The binder covered a largely helical surface of an XRE family transcriptional regulator from Clostridiaceae, possibly a single domain of that protein.

Target sequence: MEDVKMITKKDVMEELQLLIEKYKFNIDVISRLIGVKKEVILSQDEKKLFENSKDFSKMSNLISMLELSGKDDADFKIGAFLRVLLEYHSISAETIALMSGVSEKEVIDLVENPKLVSLESKYKISKTVMSLRFLLKELEP

Starting binder sequence: MKEEFKELLKVLKKSAKTDAKANKLLKYLLLFLELEGVDPDDIEGVMEVFKKNQNMFYIRASSPELQDAVLKVMKAFKQ

Co-folded model of the target and the binder:
Amino acid sequence: MEDVKMITKKDVMEELQLLIEKYKFNIDVISRLIGVKKEVILSQDEKKLFENSKDFSKMSNLISMLELSGKDDADFKIGAFLRVLLEYHSISAETIALMSGVSEKEVIDLVENPKLVSLESKYKISKTVMSLRFLLKELEP
Amino acid sequence: MKEEFKELLKVLKKSAKTDAKANKLLKYLLLFLELEGVDPDDIEGVMEVFKKNQNMFYIRASSPELQDAVLKVMKAFKQ
């Protein structure tokens, strides 16, 4: 770790600007989510950004989630969210398969070898994954 | 718990040498340690910083190997 330079506050600011410029994320929404006035965001003043942020973890999560979603491999990302349900929340592959109208093998394959899974089955499983994740956020603080 | 986290750090450091996304993730960890005032040699403190940001680490995990390591740590923290 001694030879690795930490990411700078300027680098974090650049990722935030990427969300605005490349992904056209509404700056008023960003301002509300991280608790920073949009004038500070527009000025690109990283010192003010970090001084005014109420919750650095929220800014960090927002940047990582919004910045990554557009270019990451869809199969890998769908599989990643499915693994959270299977391995972290212990919702079985059988349960997800039944709720999705697919076979248990297709659920397992989406994690292990997504190329074996039809686009239709990926769509059905993804609907279940998104729904369960949304509901779990309400039920588990 | 410490064993899973030490393995994660080993995997992350190895991945960071050849994978730009993993390199950036390690750099974010270092920034978070600095912001929290945590000594990088204080493994329990580093684990707490990781736990606060585990969703970011998991989402940014750039390979199945790194994803496995992060998820194993997340599961251990849950218990």

At the start, binder helix 2 lay against the target's N-terminal residues and F56, helix 3 reached target E67, L68 and V84, and helix 4 ran from target F76 to Y88. All structures were models, and whether binding rose, fell or held steady was assessed by computation, not by experiment. Each variant was compared with the parent sequence, the best design up to that point. Substitutions always refer to the binder.

## Variant 1

L30F replaced a helix 2 leucine touching target M1, V4 and M6, and K78N a helix 4 lysine hydrogen-bonded to the backbone of target Y88. Computed binding went down, and the parent was kept. F30 reached only V4, while N78 still bonded to Y88. Thinner packing near the target's N-terminus may have contributed.

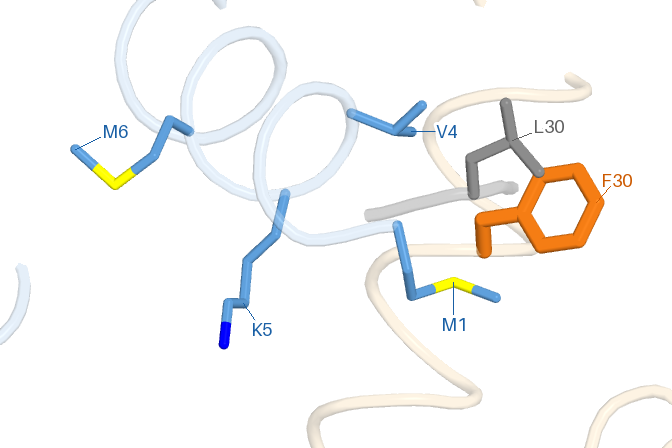
L30F beside target M1, V4, K5 and M6, with the old side chain gray, the new one orange and target residues blue. Throughout, dashed lines are the polar contacts of just the one model drawn; the text counts only contacts that most of the models share.

## Variant 2

L9Q, N53L and D68E were combined. L9 had touched target M1, N53 had grazed target S57 and S60, and D68 had formed a salt bridge with target R83. The predicted loss was large. The binder could not be placed reliably, so contacts offered no explanation.

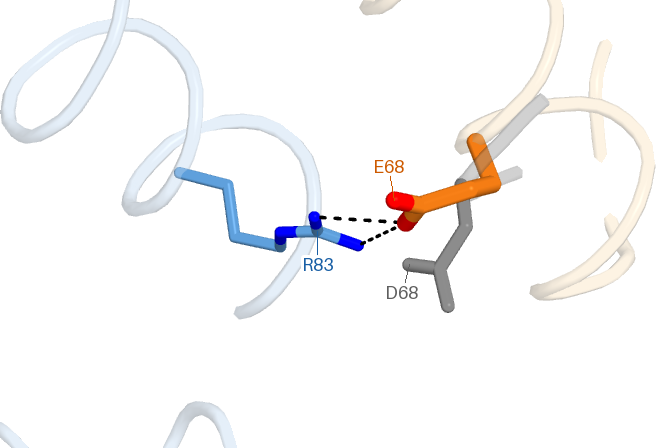
D68E near target R83.

## Variant 3

K27R changed a helix 2 lysine lying against target V4, M6 and I7, and N53Y changed the helix 3 asparagine at the edge of target S57 and S60. The modelled interaction got stronger, and both entered the parent sequence. R27 hydrogen-bonded to target T8 and formed a salt bridge with D11, while Y53 packed against target F56, S57 and S60. Arginine's reach and tyrosine's broad ring were both plausible contributors, but were not tested separately.

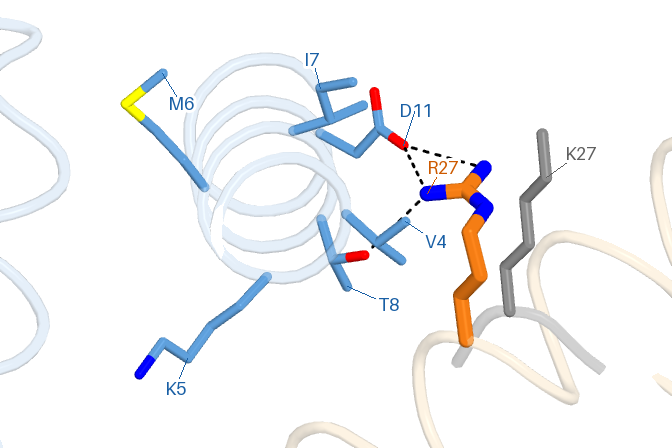
K27R among target V4, K5, M6, I7, T8 and D11.

## Variant 4

R27L removed the arginine bonded to target T8 and D11, and K75M removed a helix 4 lysine paired with target E87. The variant was inferior by the score and was dropped. L27 touched only target V4, and M75 rested against target E87 and Y88. Neither could form a salt bridge, which may explain the decline.

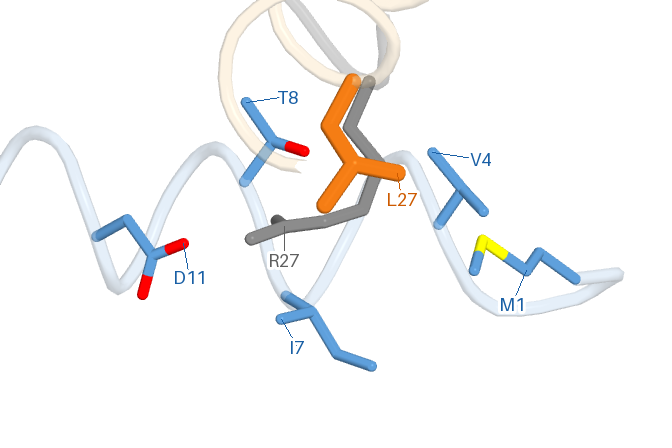
R27L with target M1, V4, I7, T8 and D11.

## Variant 5

R27T came with M56E and I59Q in helix 3. R27 had engaged target T8 and D11, M56 had touched target S60, and I59 had packed against target S64 and L68. Computed binding fell sharply, leaving no dependable binding arrangement. Putting a charge on the packing face may have been costly, but the cause could not be isolated.

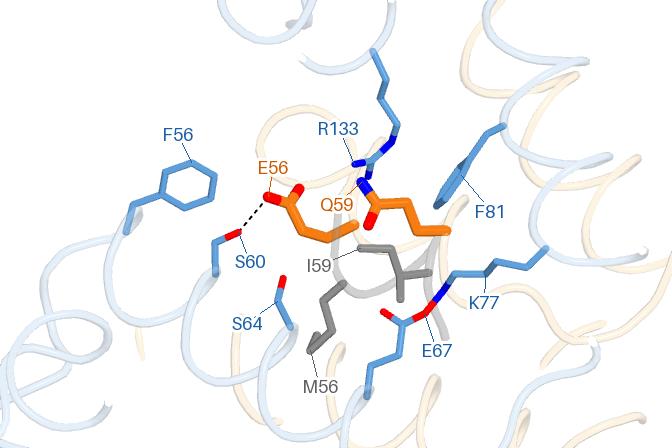
I59Q and M56E near target F56, S60, S64, E67, K77, F81 and R133.

## Variant 6

L31T alone altered a helix 2 leucine nestled against target T8, K9 and F50. The modelled interaction became much weaker. T31 instead touched target M6 and hydrogen-bonded to the I7 backbone, while binder Y28 lost its packing against target V12 and E15. Threonine was probably too short and polar to fill the leucine's place.

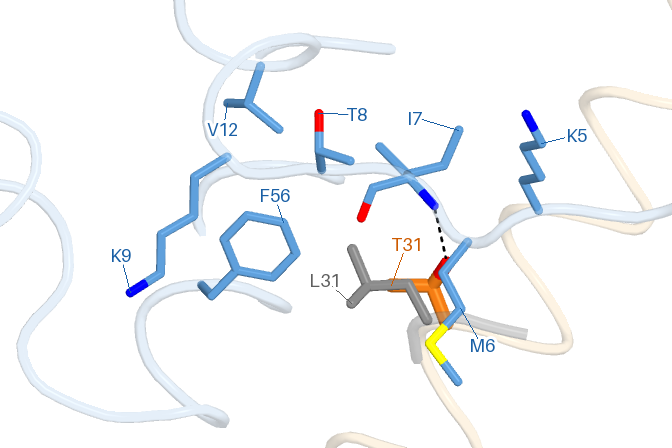
L31T amid target K5, M6, I7, T8, K9, V12 and F56.

## Variant 7

F32Y, K52D and Y58K changed residues that touched, respectively, target F56 and S60, target S57, and target A80 and V84. A large predicted loss followed, and the binder shifted. Y32 moved to target S57, D52 had no lasting contact, and K58 still touched target V84 but lay near R133. Repulsion between those positive charges was one possible cause.

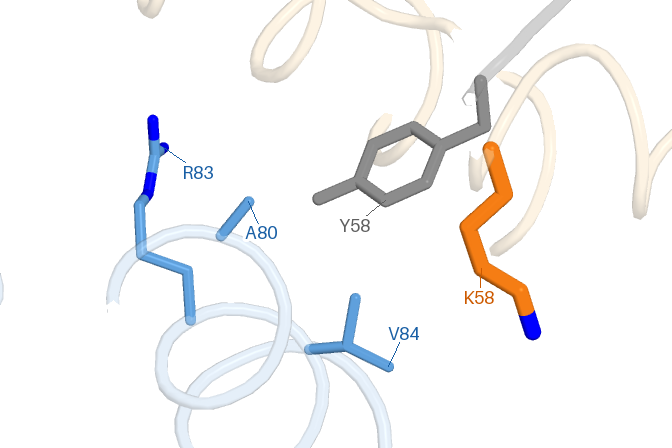
Y58K beside target A80, R83 and V84.

## Variant 8

F32Y and Y53F added a hydroxyl to one ring and took it from another, both of which had packed against target F56 and S60. Computed binding went down. F53 kept the tyrosine's partners, whereas Y32 hydrogen-bonded to target S60 and left F56. Binder K21 also lost its salt bridge with target E67, suggesting a disturbance along helix 2.

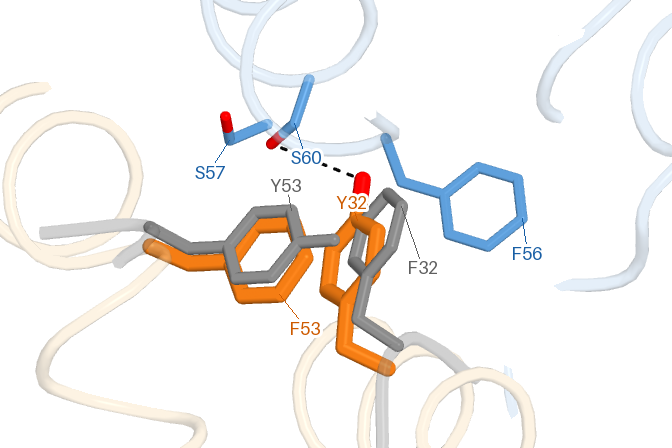
Y53F and F32Y next to target F56, S57 and S60.

## Variant 9

L31Q was a single substitution of the leucine packed against target T8, K9 and F50. It was far inferior by the score. Q31 lay against target I7, F56 and S57 instead, and binder Y28 lost its hydrogen bond to target E15. As with threonine, a polar side chain seemed unable to hold helix 2 in register.

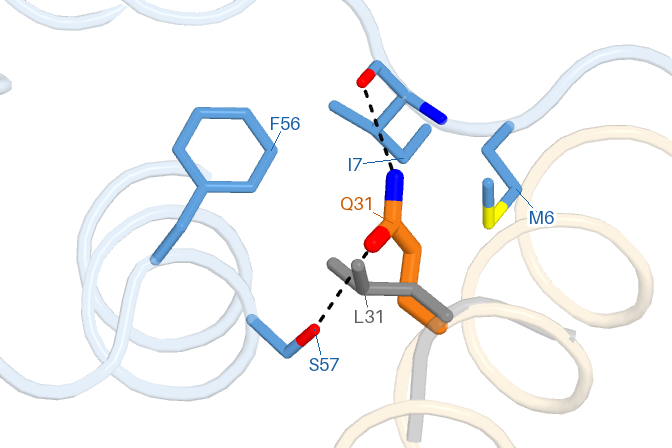
L31Q with target M6, I7, F56 and S57, the old binder overlaid on the new pose.

## Variant 10

K21L, L31Y and E34R all fell in helix 2. K21 and E34 had formed salt bridges with target E67 and K5, respectively, and L31 had touched target T8, K9 and F50. Computed binding dropped steeply. L21 only brushed target K71, Y31 moved to target M6 and F56, and R34 touched M6. The broken salt bridges and the bulkier ring could each have mattered.

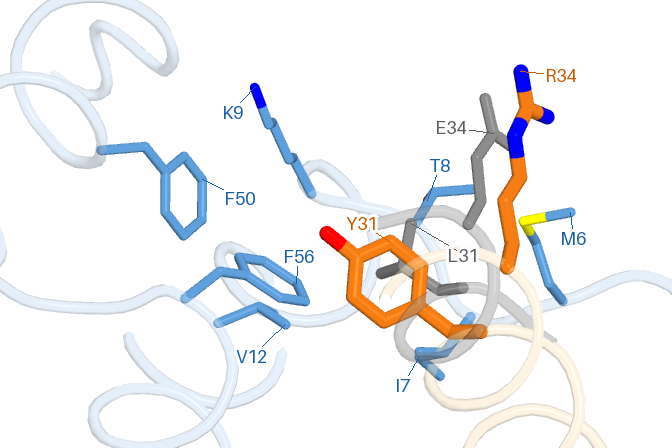
L31Y and E34R among target M6, I7, T8, K9, V12, F50 and F56.

## Variant 11

K52N replaced a helix 3 lysine touching target S57, and M74F a helix 4 methionine touching target Y88. The modelled interaction weakened. F74 stayed against Y88, but N52 made no persistent contact, perhaps because it was too short. Several helix 2 contacts also disappeared, so the cause remained uncertain.

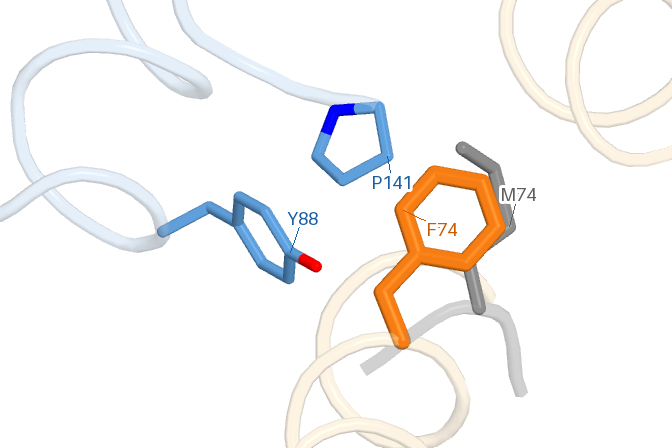
M74F near target Y88 and P141.

## Variant 12

Q67D, L71E and K78V changed helix 4. Q67 had hydrogen-bonded to target R83, L71 had packed against target R83 and E87, and K78 had bonded to target Y88. The outcome was a large predicted loss, with no trustworthy placement of the binder. Added negative charge near target E87 might have hurt, though no contacts could confirm this.

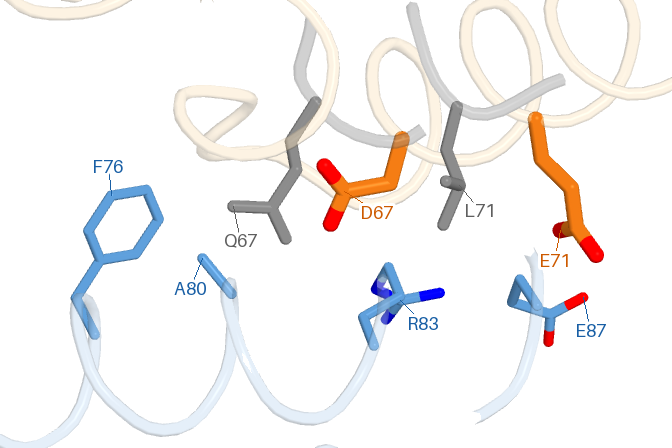
L71E and Q67D beside target F76, A80, R83 and E87.

## Variant 13

R27H, E34R and P64I replaced the binder's partners for target D11, K5 and F76, respectively. The variant was inferior by the score, and the parent remained that of variant 3. H27 lay against target V4, M6 and I7, R34 scarcely reached the target, and I64 still touched F76. Losing the salt bridges to D11 and K5 was a likely factor.

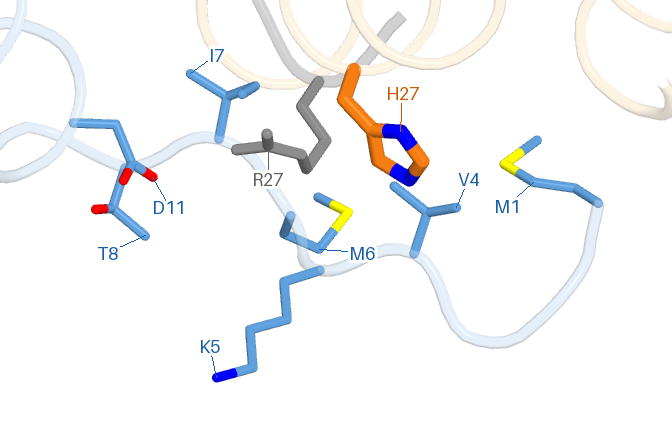
R27H with target M1, V4, K5, M6, I7, T8 and D11.

## Variant 14

F32A alone removed the helix 2 ring that packed against target F56 and S60. Computed binding went up, and the substitution was carried forward. A32 still touched F56, binder L31 now reached it too, and binder K52 gained a salt bridge with target D55, although binder E36 also approached that acid. The ring had probably crowded this spot, consistent with tyrosine appearing there only in weaker-scoring variants.

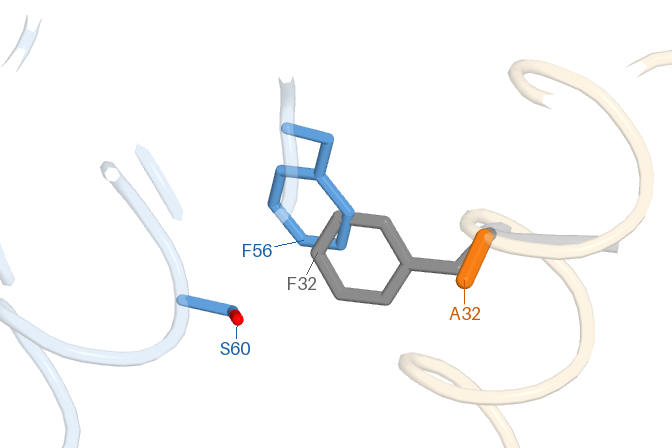
F32A facing target F56 and S60.

## Variant 15

R27K, L31E and Y53N were combined. R27 had touched target V4 and T8, L31 had packed against target T8, K9, F50 and F56, and Y53 had covered target F56, S57 and S60. The modelled interaction got far weaker, and no reliable complex emerged. A charge at position 31 would fit the earlier polar losses there, but this variant also undid both substitutions of variant 3.

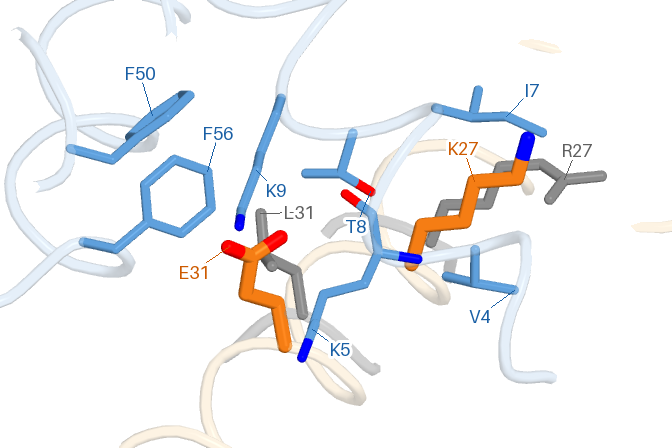
L31E and R27K among target V4, K5, I7, T8, K9, F50 and F56.

## Variant 16

E34D shortened the acid paired with target K5, and Y58F removed the hydroxyl from a ring hydrogen-bonded to the target A80 backbone. K75I replaced a lysine resting on target E87 and Y88. The result was a predicted gain, and all three joined the parent sequence. D34 kept the salt bridge, I75 kept the packing, and F58 touched target F81 as well as A80 and V84. Binder K78 also paired with target E140. Better nonpolar packing may have helped, though no substitution could be credited alone.

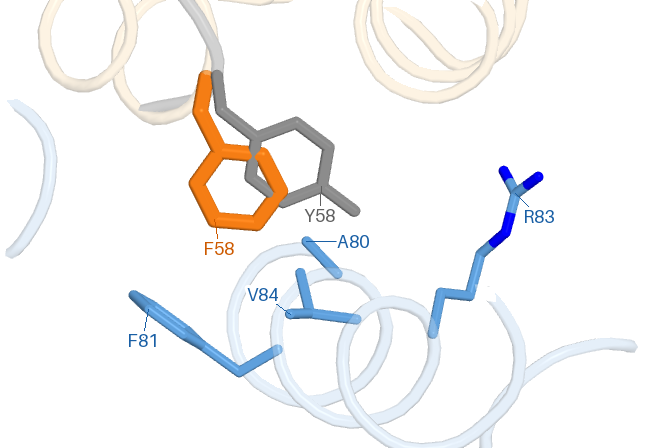
Y58F against target A80, F81, R83 and V84.

## Variant 17

K24E and K52H replaced lysines that formed salt bridges with target E15 and D55, respectively. Computed binding declined, and the parent was retained. E24 sat near the like charges of target E15 and E67, while H52 hydrogen-bonded to target S57 without pairing with D55. These acidic sites appeared to prefer positive partners.

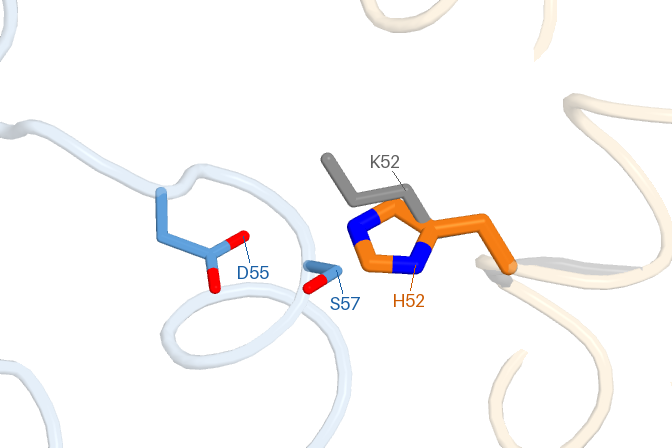
K52H near target D55 and S57.

## Variant 18

I59N alone changed a helix 3 isoleucine that packed against target S64, L68 and F81 and bonded through its backbone to target K77. Computed binding was essentially unchanged, and the substitution was not adopted. N59 lost F81 but kept the other contacts and hydrogen-bonded to S64. That bond may have offset the lost packing.

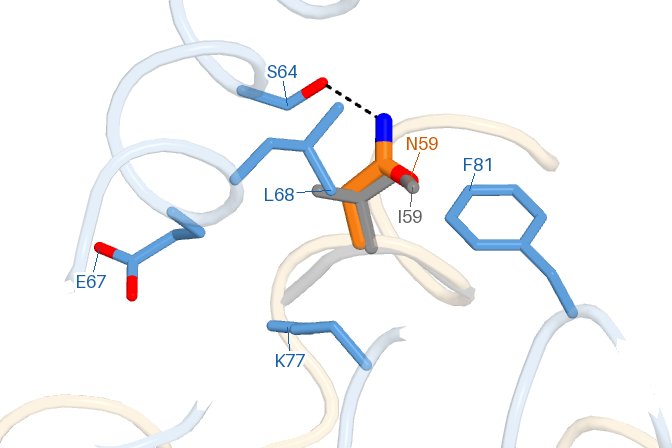
I59N among target S64, E67, L68, K77 and F81.

## The final design

Variant 16 was the best overall, carrying K27R, F32A, E34D, N53Y, Y58F and K75I. It was far superior to the start by the score, and its interface was predicted with confidence.

Final binder sequence: MKEEFKELLKVLKKSAKTDAKANKLLRYLLLALDLEGVDPDDIEGVMEVFKKYQNMFFIRASSPELQDAVLKVMIAFKQ

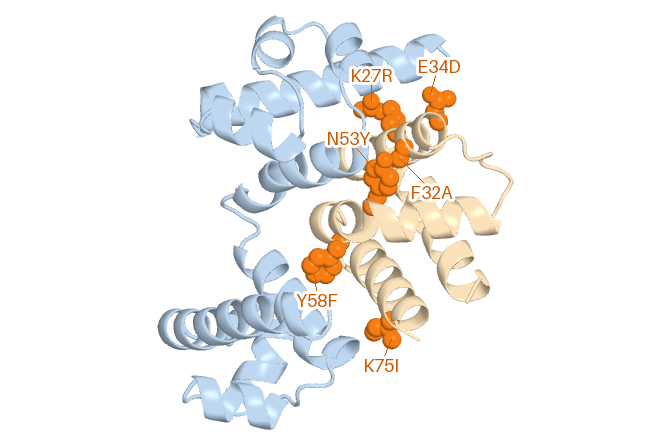
The final complex, with the target pale blue, the binder pale orange and side chains that differ from the start as orange spheres.

## What the predictions favored

The clearest preferences lay in helix 2. The predictions favored leucine at binder position 31, against target T8, K9, F50 and F56, and a small side chain at 32. Polar residues at 31 and aromatic bulk at 32 were the features to avoid.

Evidence from combined substitutions favored tyrosine at binder position 53 over target F56, S57 and S60, and phenylalanine at 58 against target A80, F81 and V84. Position 59 accepted isoleucine or asparagine. Binder Y28 and R60 also made extensive contacts but were never varied.

Around this packing, the models favored complementary charges: binder K21, K24, R27 and K52 opposite target E67, E15, D11 and D55, respectively, and an acid at binder position 34 opposite target K5. Helix 4 held the target's R83 to Y88 stretch through Q67, D68 and K78, with nonpolar L71, M74 and I75. Variants that put an acid at binder position 24 or 71, or a base at 34 or 58, all had lower computed binding, although each carried other substitutions too.